Side-chain substitutions in a nanobody modelled against a NUDIX hydrolase

The starting design was a 114-residue nanobody, modelled against a helical surface and neighbouring loops of a NUDIX hydrolase from the Terrabacteria group. Structures and outcomes alike were computed rather than measured, with each substitution judged by how a structure prediction rated the interface.

Target sequence: MGTKLQTEESVMAIVIYHHEILYIKELIYGMPKFSLPKGHIEDGETKIECAIRECYEETGIILEPSSYVKSLDSYTIKFTNNKLEEVEKKVYPLLFKIMKKEVPKIKEPRILETNFISIEEFVNQCSYDNVKNIILSLMNDI

Starting nanobody: QVQLVETGGGLVQPGGSLRLSCTASGFTISRYHMTWYRQAPGKQRELVAVINKGGTRTNYTDSVRGRFTISRDNTKNMVYLQMNSLKPEDTAVYYCNVLGRISWGQGTQVTVSS

Backbone model:
């Protein structure tokens, strides 16, 4: 089997209200995964624009650009997709702090659940160690 | 050059109506969620309405829900805001933008006064 390296760039939105965090539960290759809003950067889109768009598309939450706090260190994941291609995805975590919590709404079929939960509960349920570690590193700052 | 030009503002009495238009040039709006914002004197710019790229979902700030309607015409590259039952507190400069974008046009002034 041949493999080809594919590269992708995505933004992850870390959305904090007091001590709660906005999560999604989504189907990834038929498996439910518990994580944060995330998606590919589109042509001509800044990272902040991408985060706001993906958060809106996946959760219905409309982030103001002024709620952006900072970018965190990017990380890279590698996996083999179902076409047997090697993928190297670079993920840019962006932190947003919001002052008013709206009820999230599922608008995409692949999103099974979205809500705000305590950061501690999120860390316990999160499907990905690298996301978990990012959030743990932030707990003293939020 | 990416440009969004707002028109249709003016002076109107309370209870009146206005229709704002937003003409996009330098890009096509069809792939983007579009917004209206407003800024009253001495206040921060605030979200008024959002319409998704397909035109099938809209969101409104509470103070305008039921009175304002956002719409889009992708073939004309335009976004609209129909404003009914206008109140003095709706007085502001109104801005059209792509969701999440931080560059703003000149906006269009809406003044609601007797």
């Amino acid at each position: 089997m041949g493999t080809k390296l594919q590269t992708e760039e995505s933004v992850m939105a870390i959305v904090i209200y007091h001590h709660e965090i906005l999560y999604i539960k989504e189907l990834i290759y038929g498996m439910p995964k518990f994580s944060l809003p995330k998606g590919h950067i589109e042509d001509g889109e800044t990272k902040i624009e991408c985060a706001i768009r993906e958060c809106y598309e996946e959760t219905g939450i409309i982030l103001e650009p002024s709620s952006y706090v900072k970018s965190l260190d990017s990380y890279t994941i590698k996996f083999t997709n179902n076409k047997l291609e090697e993928v190297e995805k670079k993920v840019y975590p962006l932190l947003f702090k919001i002052m008013k919590k709206e009820v999230p709404k599922i608008k995409e079929p692949r999103i099974l659940e979205t809500n705000f939960i305590s950061i501690e509960e999120f860390v316990n349920q999160c499907s990905y160690d690298n996301v978990k570690n990012i959030i743990l590193s932030l707990m003293n700052d939020i | 050059q990416v440009q969004l030009v707002e028109t249709g503002g003016g002076l109107v009495q309370p209870g009146g109506s206005l229709r704002l238009s937003c003409t996009a040039s330098g890009f096509t709006i069809s792939r983007y969620h579009m917004t209206w914002y407003r800024q009253a004197p001495g206040k921060q710019r605030e979200l008024v309405a959002v319409i998704n790229k397909g035109g099938t979902r809209t969101n409104y700030t509470d103070s305008v829900r039921g009175r304002f309607t956002i719409s889009r015409d992708n073939t004309k590259n335009m976004v609209y805001l129909q404003m009914n039952s206008l109140k003095p507190e709706d007085t502001a400069v109104y801005y059209c933008n792509v969701l999440g974008r931080i560059s703003w046009g000149q906006g269009t002034q809406v003044t609601v006064s007797s």

Residues are numbered sequentially along each chain, without an antibody scheme. The nanobody's His33, Val50, Arg57 and Leu99 gathered around the target's Tyr56, with His33 also hydrogen-bonding to target Glu57 and Leu99 resting on target Ile52. Its Leu47, Val50 and Asn59 covered target Ile62, and its Ile102 lay on target Pro65. Further polar links joined nanobody Tyr37 to target Glu64 and nanobody Arg31 to target Glu42. Each variant was made from, and compared with, the best design so far, called the reference.

R31T/I102M was predicted to be deleterious. In CDR1, threonine could not reproduce the salt bridge from Arg31 to target Glu42, while in CDR3 a flexible methionine replaced the branched side chain on target Pro65. The variant could not be placed reliably on the target, and either substitution may have been responsible.

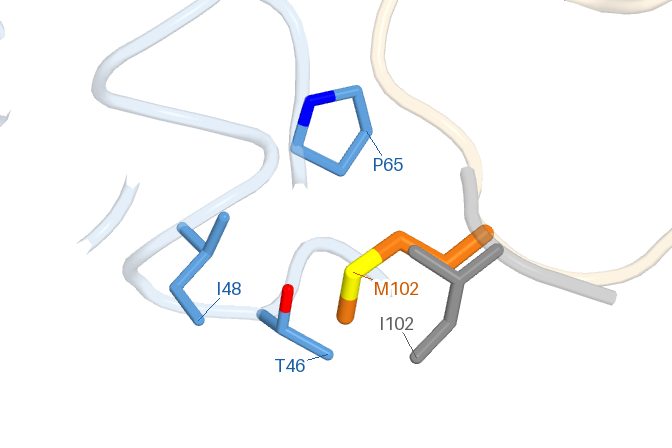
I102M near target Thr46, Ile48 and Pro65, with the old side chain in gray, the new one in orange and target residues in blue. Throughout, dashed lines are the polar contacts of just the one model drawn; the text follows the consensus of the predictions, so the two can differ.

For G100P, the prediction was deleterious. This CDR3 glycine had only grazed target Glu49, Ile52 and Pro65, so little direct contact was at stake, yet the binding mode became uncertain. Proline restricts the backbone and may have excluded a loop shape that glycine allowed.

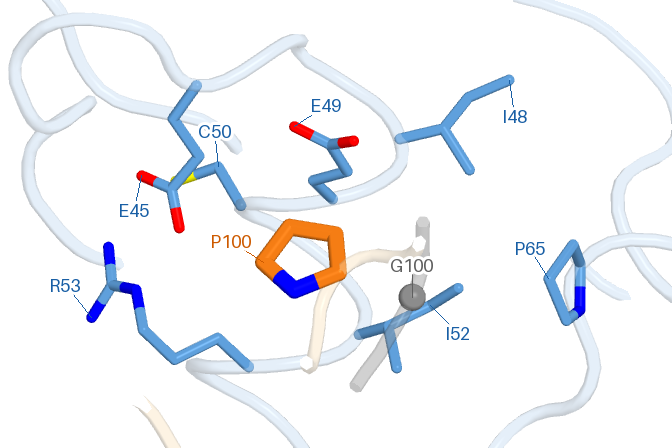
G100P laid onto the reference pose, near target Glu49, Ile52 and Pro65.

The pair R57Y/G100S was predicted to be deleterious. Arg57 in CDR2 had hydrogen-bonded to target Tyr56 and lain against target Lys107, despite their like charges. Tyrosine removed that charge and serine added a side chain to the CDR3 loop, but without a dependable model of the complex their effects could not be separated.

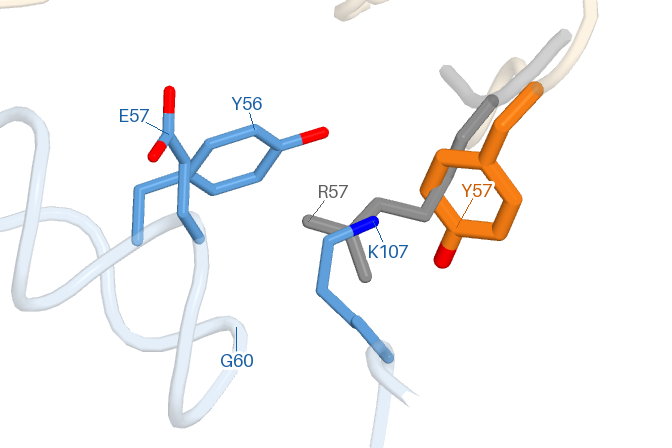
R57Y beside target Tyr56, Glu57 and Lys107.

I29V/I102T was predicted to be beneficial and became the reference. Position 29 in CDR1 made no persistent target contact as either residue, and Thr102 rested on target Pro65 as isoleucine had. Both substitutions kept a branched side chain while shortening it. The contacts did not explain the gain, which could not be assigned to either alone.

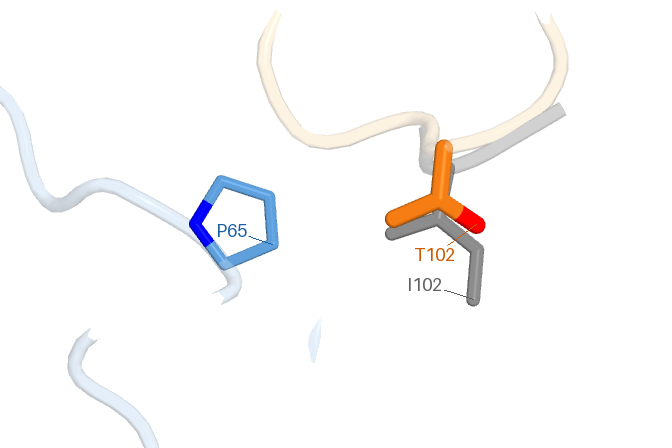
I102T against target Pro65.

A strongly deleterious effect was predicted for H33Y. His33 in CDR1 had lain against target Tyr56 and Glu57 and hydrogen-bonded to the latter, whereas the tyrosine variant had no well-defined placement. Tyrosine is larger and holds its polar group farther out, so it probably could not satisfy both neighbours.

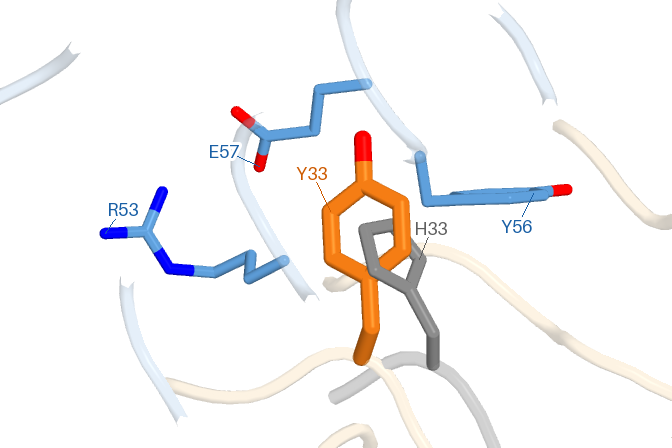
H33Y among target Arg53, Tyr56 and Glu57.

L99Q/R101D, within CDR3, was predicted to be strongly deleterious. Glutamine put a polar amide where leucine had covered target Ile52 and Tyr56, and aspartate reversed the charge of a residue that brushed target Glu49. Either could plausibly account for the unreliable docking that followed.

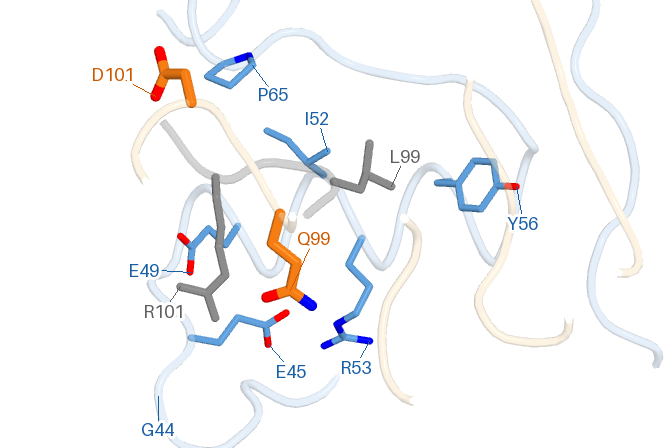
L99Q/R101D laid onto the reference pose, near target Glu49, Ile52 and Tyr56.

The prediction for I51F/L99S was strongly deleterious. Ile51 in CDR2 had made only marginal contact with target Tyr56, while Leu99 supplied nonpolar packing that a small serine was unlikely to replace. That loss could explain the uncertain complex, although the bulkier Phe51 may equally have disturbed the nanobody itself.

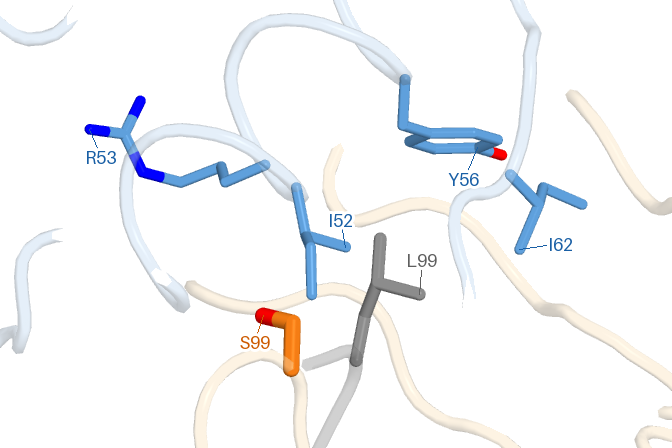
L99S laid onto the reference pose, near target Ile52, Tyr56 and Ile62.

On its own, R101D was predicted to be strongly deleterious, so the earlier pair's result did not require the change at position 99. Although Arg101 only skimmed target Glu49, its replacement left no trustworthy pose. Exchanging a positive charge for a negative one near a glutamate probably turned attraction into repulsion.

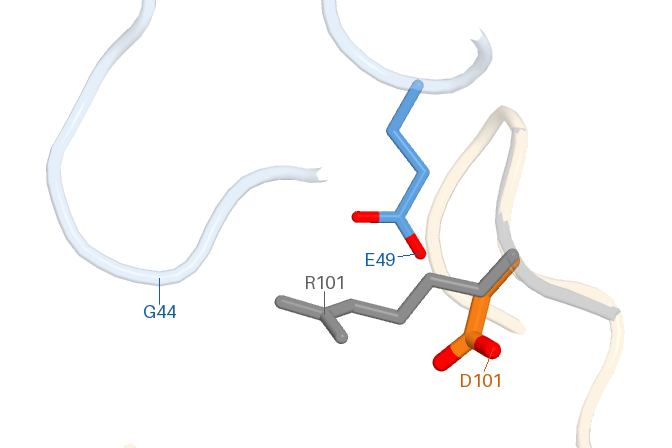
R101D laid onto the reference pose, near target Gly44 and Glu49.

Combining substitutions in CDR1 and CDR3, H33L/G100K was predicted to be strongly deleterious. Leucine could not offer the histidine's hydrogen bond to target Glu57, and lysine brought a long, charged chain to where glycine had approached the target helix. The pose was unresolved, as was each substitution's share.

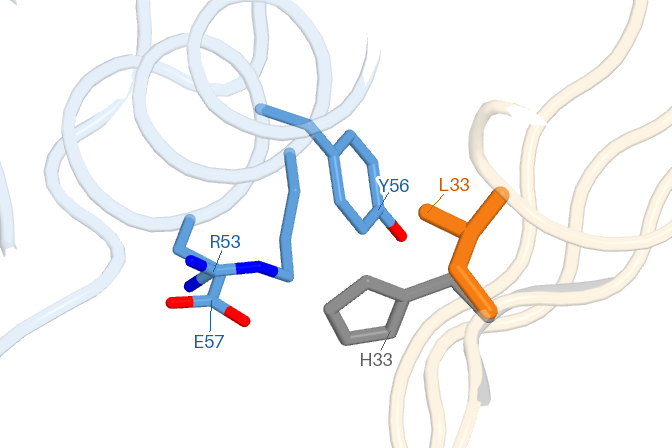
H33L laid onto the reference pose, near target Arg53, Tyr56 and Glu57.

R101Q had a strongly deleterious predicted effect. Glutamine is fairly long and polar but uncharged, and it gave no credible complex when it replaced the arginine near target Glu49. Repulsion was thus not the whole explanation for the aspartate result, and the positive charge itself appeared to matter.

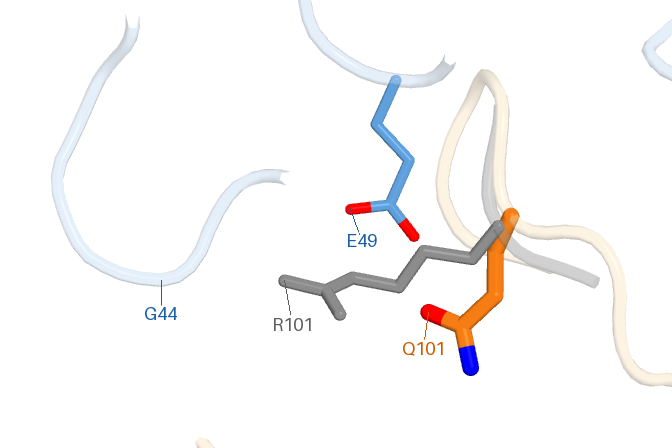
R101Q near target Gly44 and Glu49.

N59S/R101F was predicted to be deleterious. Serine shortened the CDR2 side chain lying on target Ile62, and phenylalanine removed the positive charge near target Glu49. The resulting doubt over the pose was consistent with the other changes at position 101, so little could be concluded about Ser59.

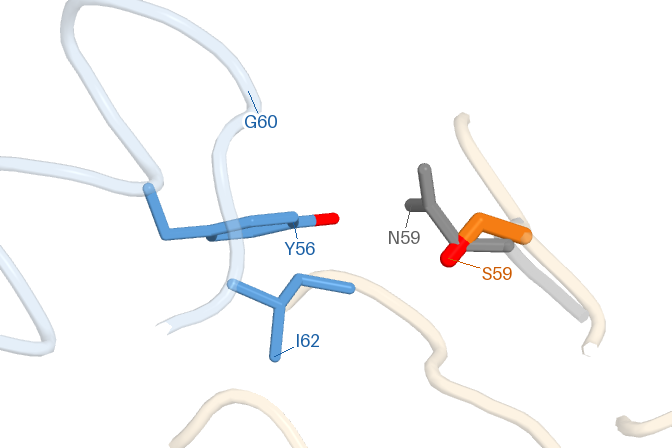
N59S near target Tyr56, Gly60 and Ile62.

For N59F, a strongly deleterious outcome was predicted. Asn59 had rested against target Ile62, which might seem a good partner for phenylalanine, but the variant lacked a convincing position on the target. The ring may have been too large for a patch already shared with nanobody Leu47 and Val50.

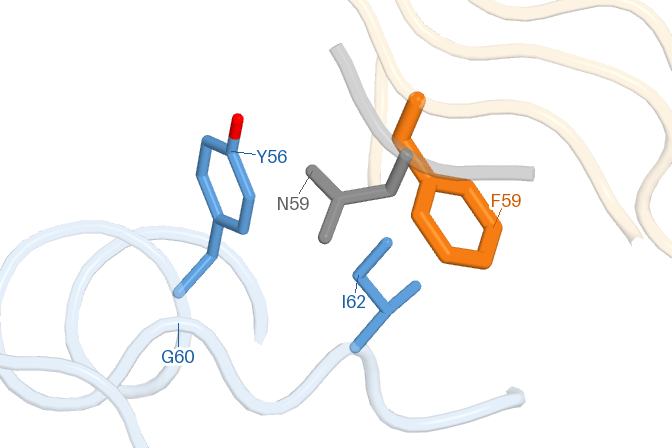
N59F near target Tyr56, Gly60 and Ile62.

R57D was predicted to be strongly beneficial and was carried into the reference alongside I29V/I102T. In the outgoing reference, Arg57 had pressed against target Lys107, holding two positive charges close together. Asp57 formed a salt bridge with that same lysine, so the gain probably came from both relieving a repulsion and adding an attraction.

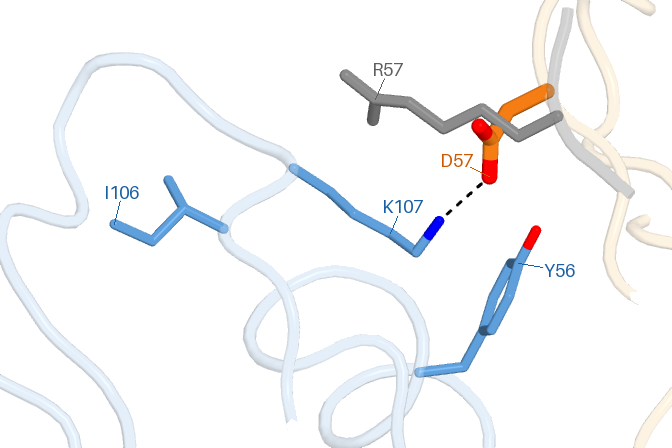
R57D beside target Tyr56, Ile106 and Lys107.

Against this reference, G100Y was predicted to be strongly deleterious. A large ring replaced the glycine that lightly touched target Glu49, Ile52 and Pro65, and the placement became unreliable. Together with the proline result, this suggested that the position needed glycine's small size, its backbone freedom, or both.

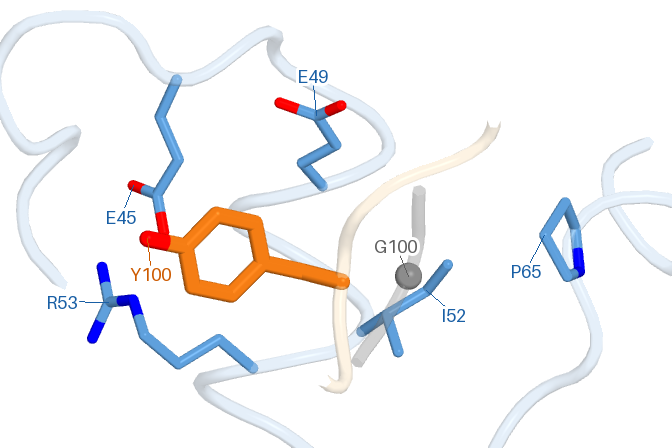
G100Y among target Glu49, Ile52, Arg53 and Pro65.

R101V was predicted to be strongly deleterious. Arg101 now lay firmly against target Glu49, which the short, uncharged valine scarcely reached. A salt bridge appeared elsewhere, between nanobody Asp62 and target Lys100, but evidently did not compensate. Arginine's reach and charge again seemed suited to this site.

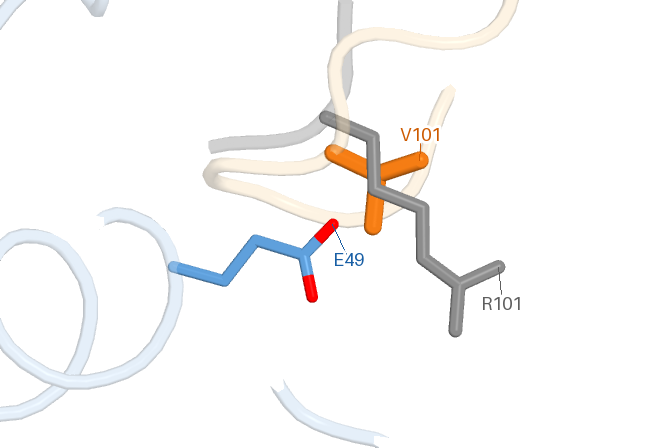
R101V beside target Glu49.

The predicted effect of D57F was strongly deleterious. The salt bridge to target Lys107 gave way to glancing contacts with that lysine and target Tyr56. Since phenylalanine also avoided the original clash of charges, the comparison suggested that aspartate contributed through its own negative charge.

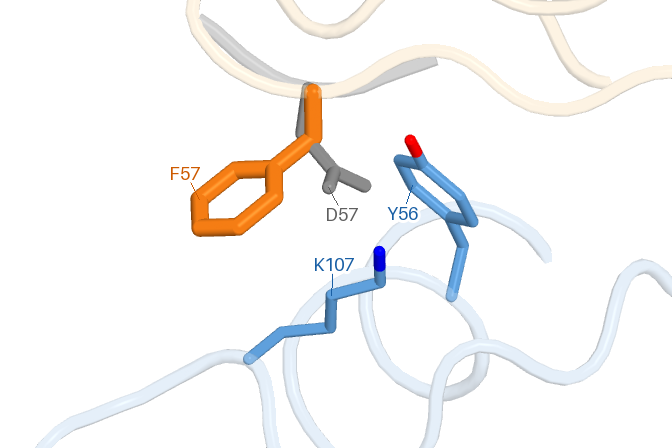
D57F beside target Tyr56 and Lys107.

V50A/L99Y was predicted to be strongly deleterious. Alanine trimmed the CDR2 side chain spanning target Tyr56 and Ile62, while tyrosine enlarged the CDR3 side chain on target Ile52 and Tyr56. No reliable arrangement emerged, which could reflect a cavity at one position, crowding at the other, or both.

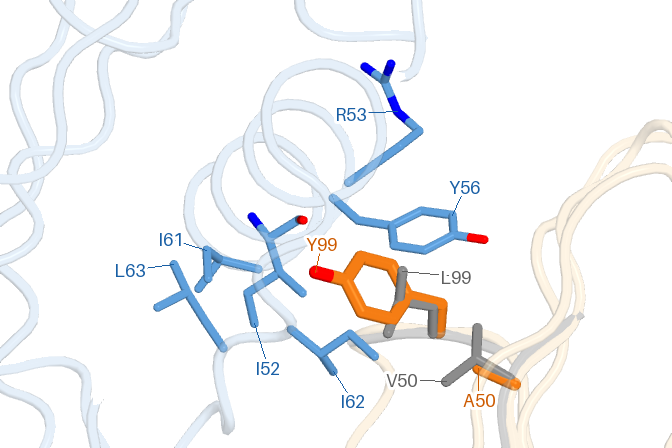
V50A/L99Y laid onto the reference pose, near target Ile52, Tyr56 and Ile62.

K53L was predicted to be strongly deleterious. Lys53 in CDR2 had only a faint contact with target Glu57, yet the leucine variant could not be positioned with confidence. So slight a contact did not explain the size of the effect, although a longer-range attraction to the glutamate may have been lost.

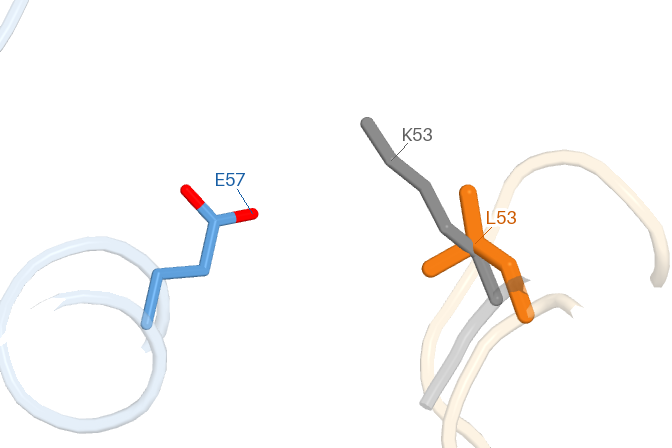
K53L near target Glu57.

The best design overall carried I29V/R57D/I102T. It was predicted to be much better than the starting design, and its interface was modelled with confidence.

Final nanobody: QVQLVETGGGLVQPGGSLRLSCTASGFTVSRYHMTWYRQAPGKQRELVAVINKGGTDTNYTDSVRGRFTISRDNTKNMVYLQMNSLKPEDTAVYYCNVLGRTSWGQGTQVTVSS

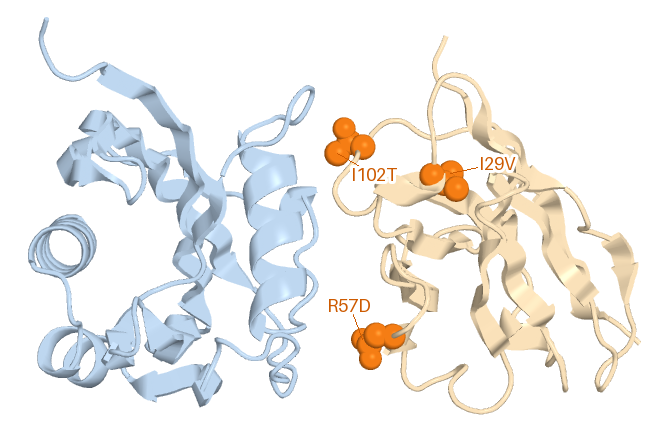
The whole final complex, with the target in pale blue, the nanobody in pale orange and the side chains that differ from the start as orange spheres.

Taken together, the predictions favored a closely fitted centre bordered by complementary charges. Target Ile52, Tyr56 and Ile62 were covered by the nanobody's medium-sized nonpolar Leu47, Val50 and Leu99, supported by Asn52 and Asn59. His33 and Tyr37 supplied hydrogen bonds to target Glu57 and Glu64, and Thr102 sat on target Pro65. Of these nanobody positions, 37, 47 and 52 were never varied, and 50, 99 and 102 changed only in pairs, so their exact requirements remained less certain.

The clearest predicted preferences were for an acidic residue at position 57 facing target Lys107, arginine at 101 facing target Glu49, histidine at 33, glycine at 100 and lysine at 53. The predictions argued against introducing larger aromatic side chains at 33, 57, 59 or 100, placing a positive charge beside target Lys107, and removing the positive charges near target Glu49 and Glu57, even where their direct contacts looked slight.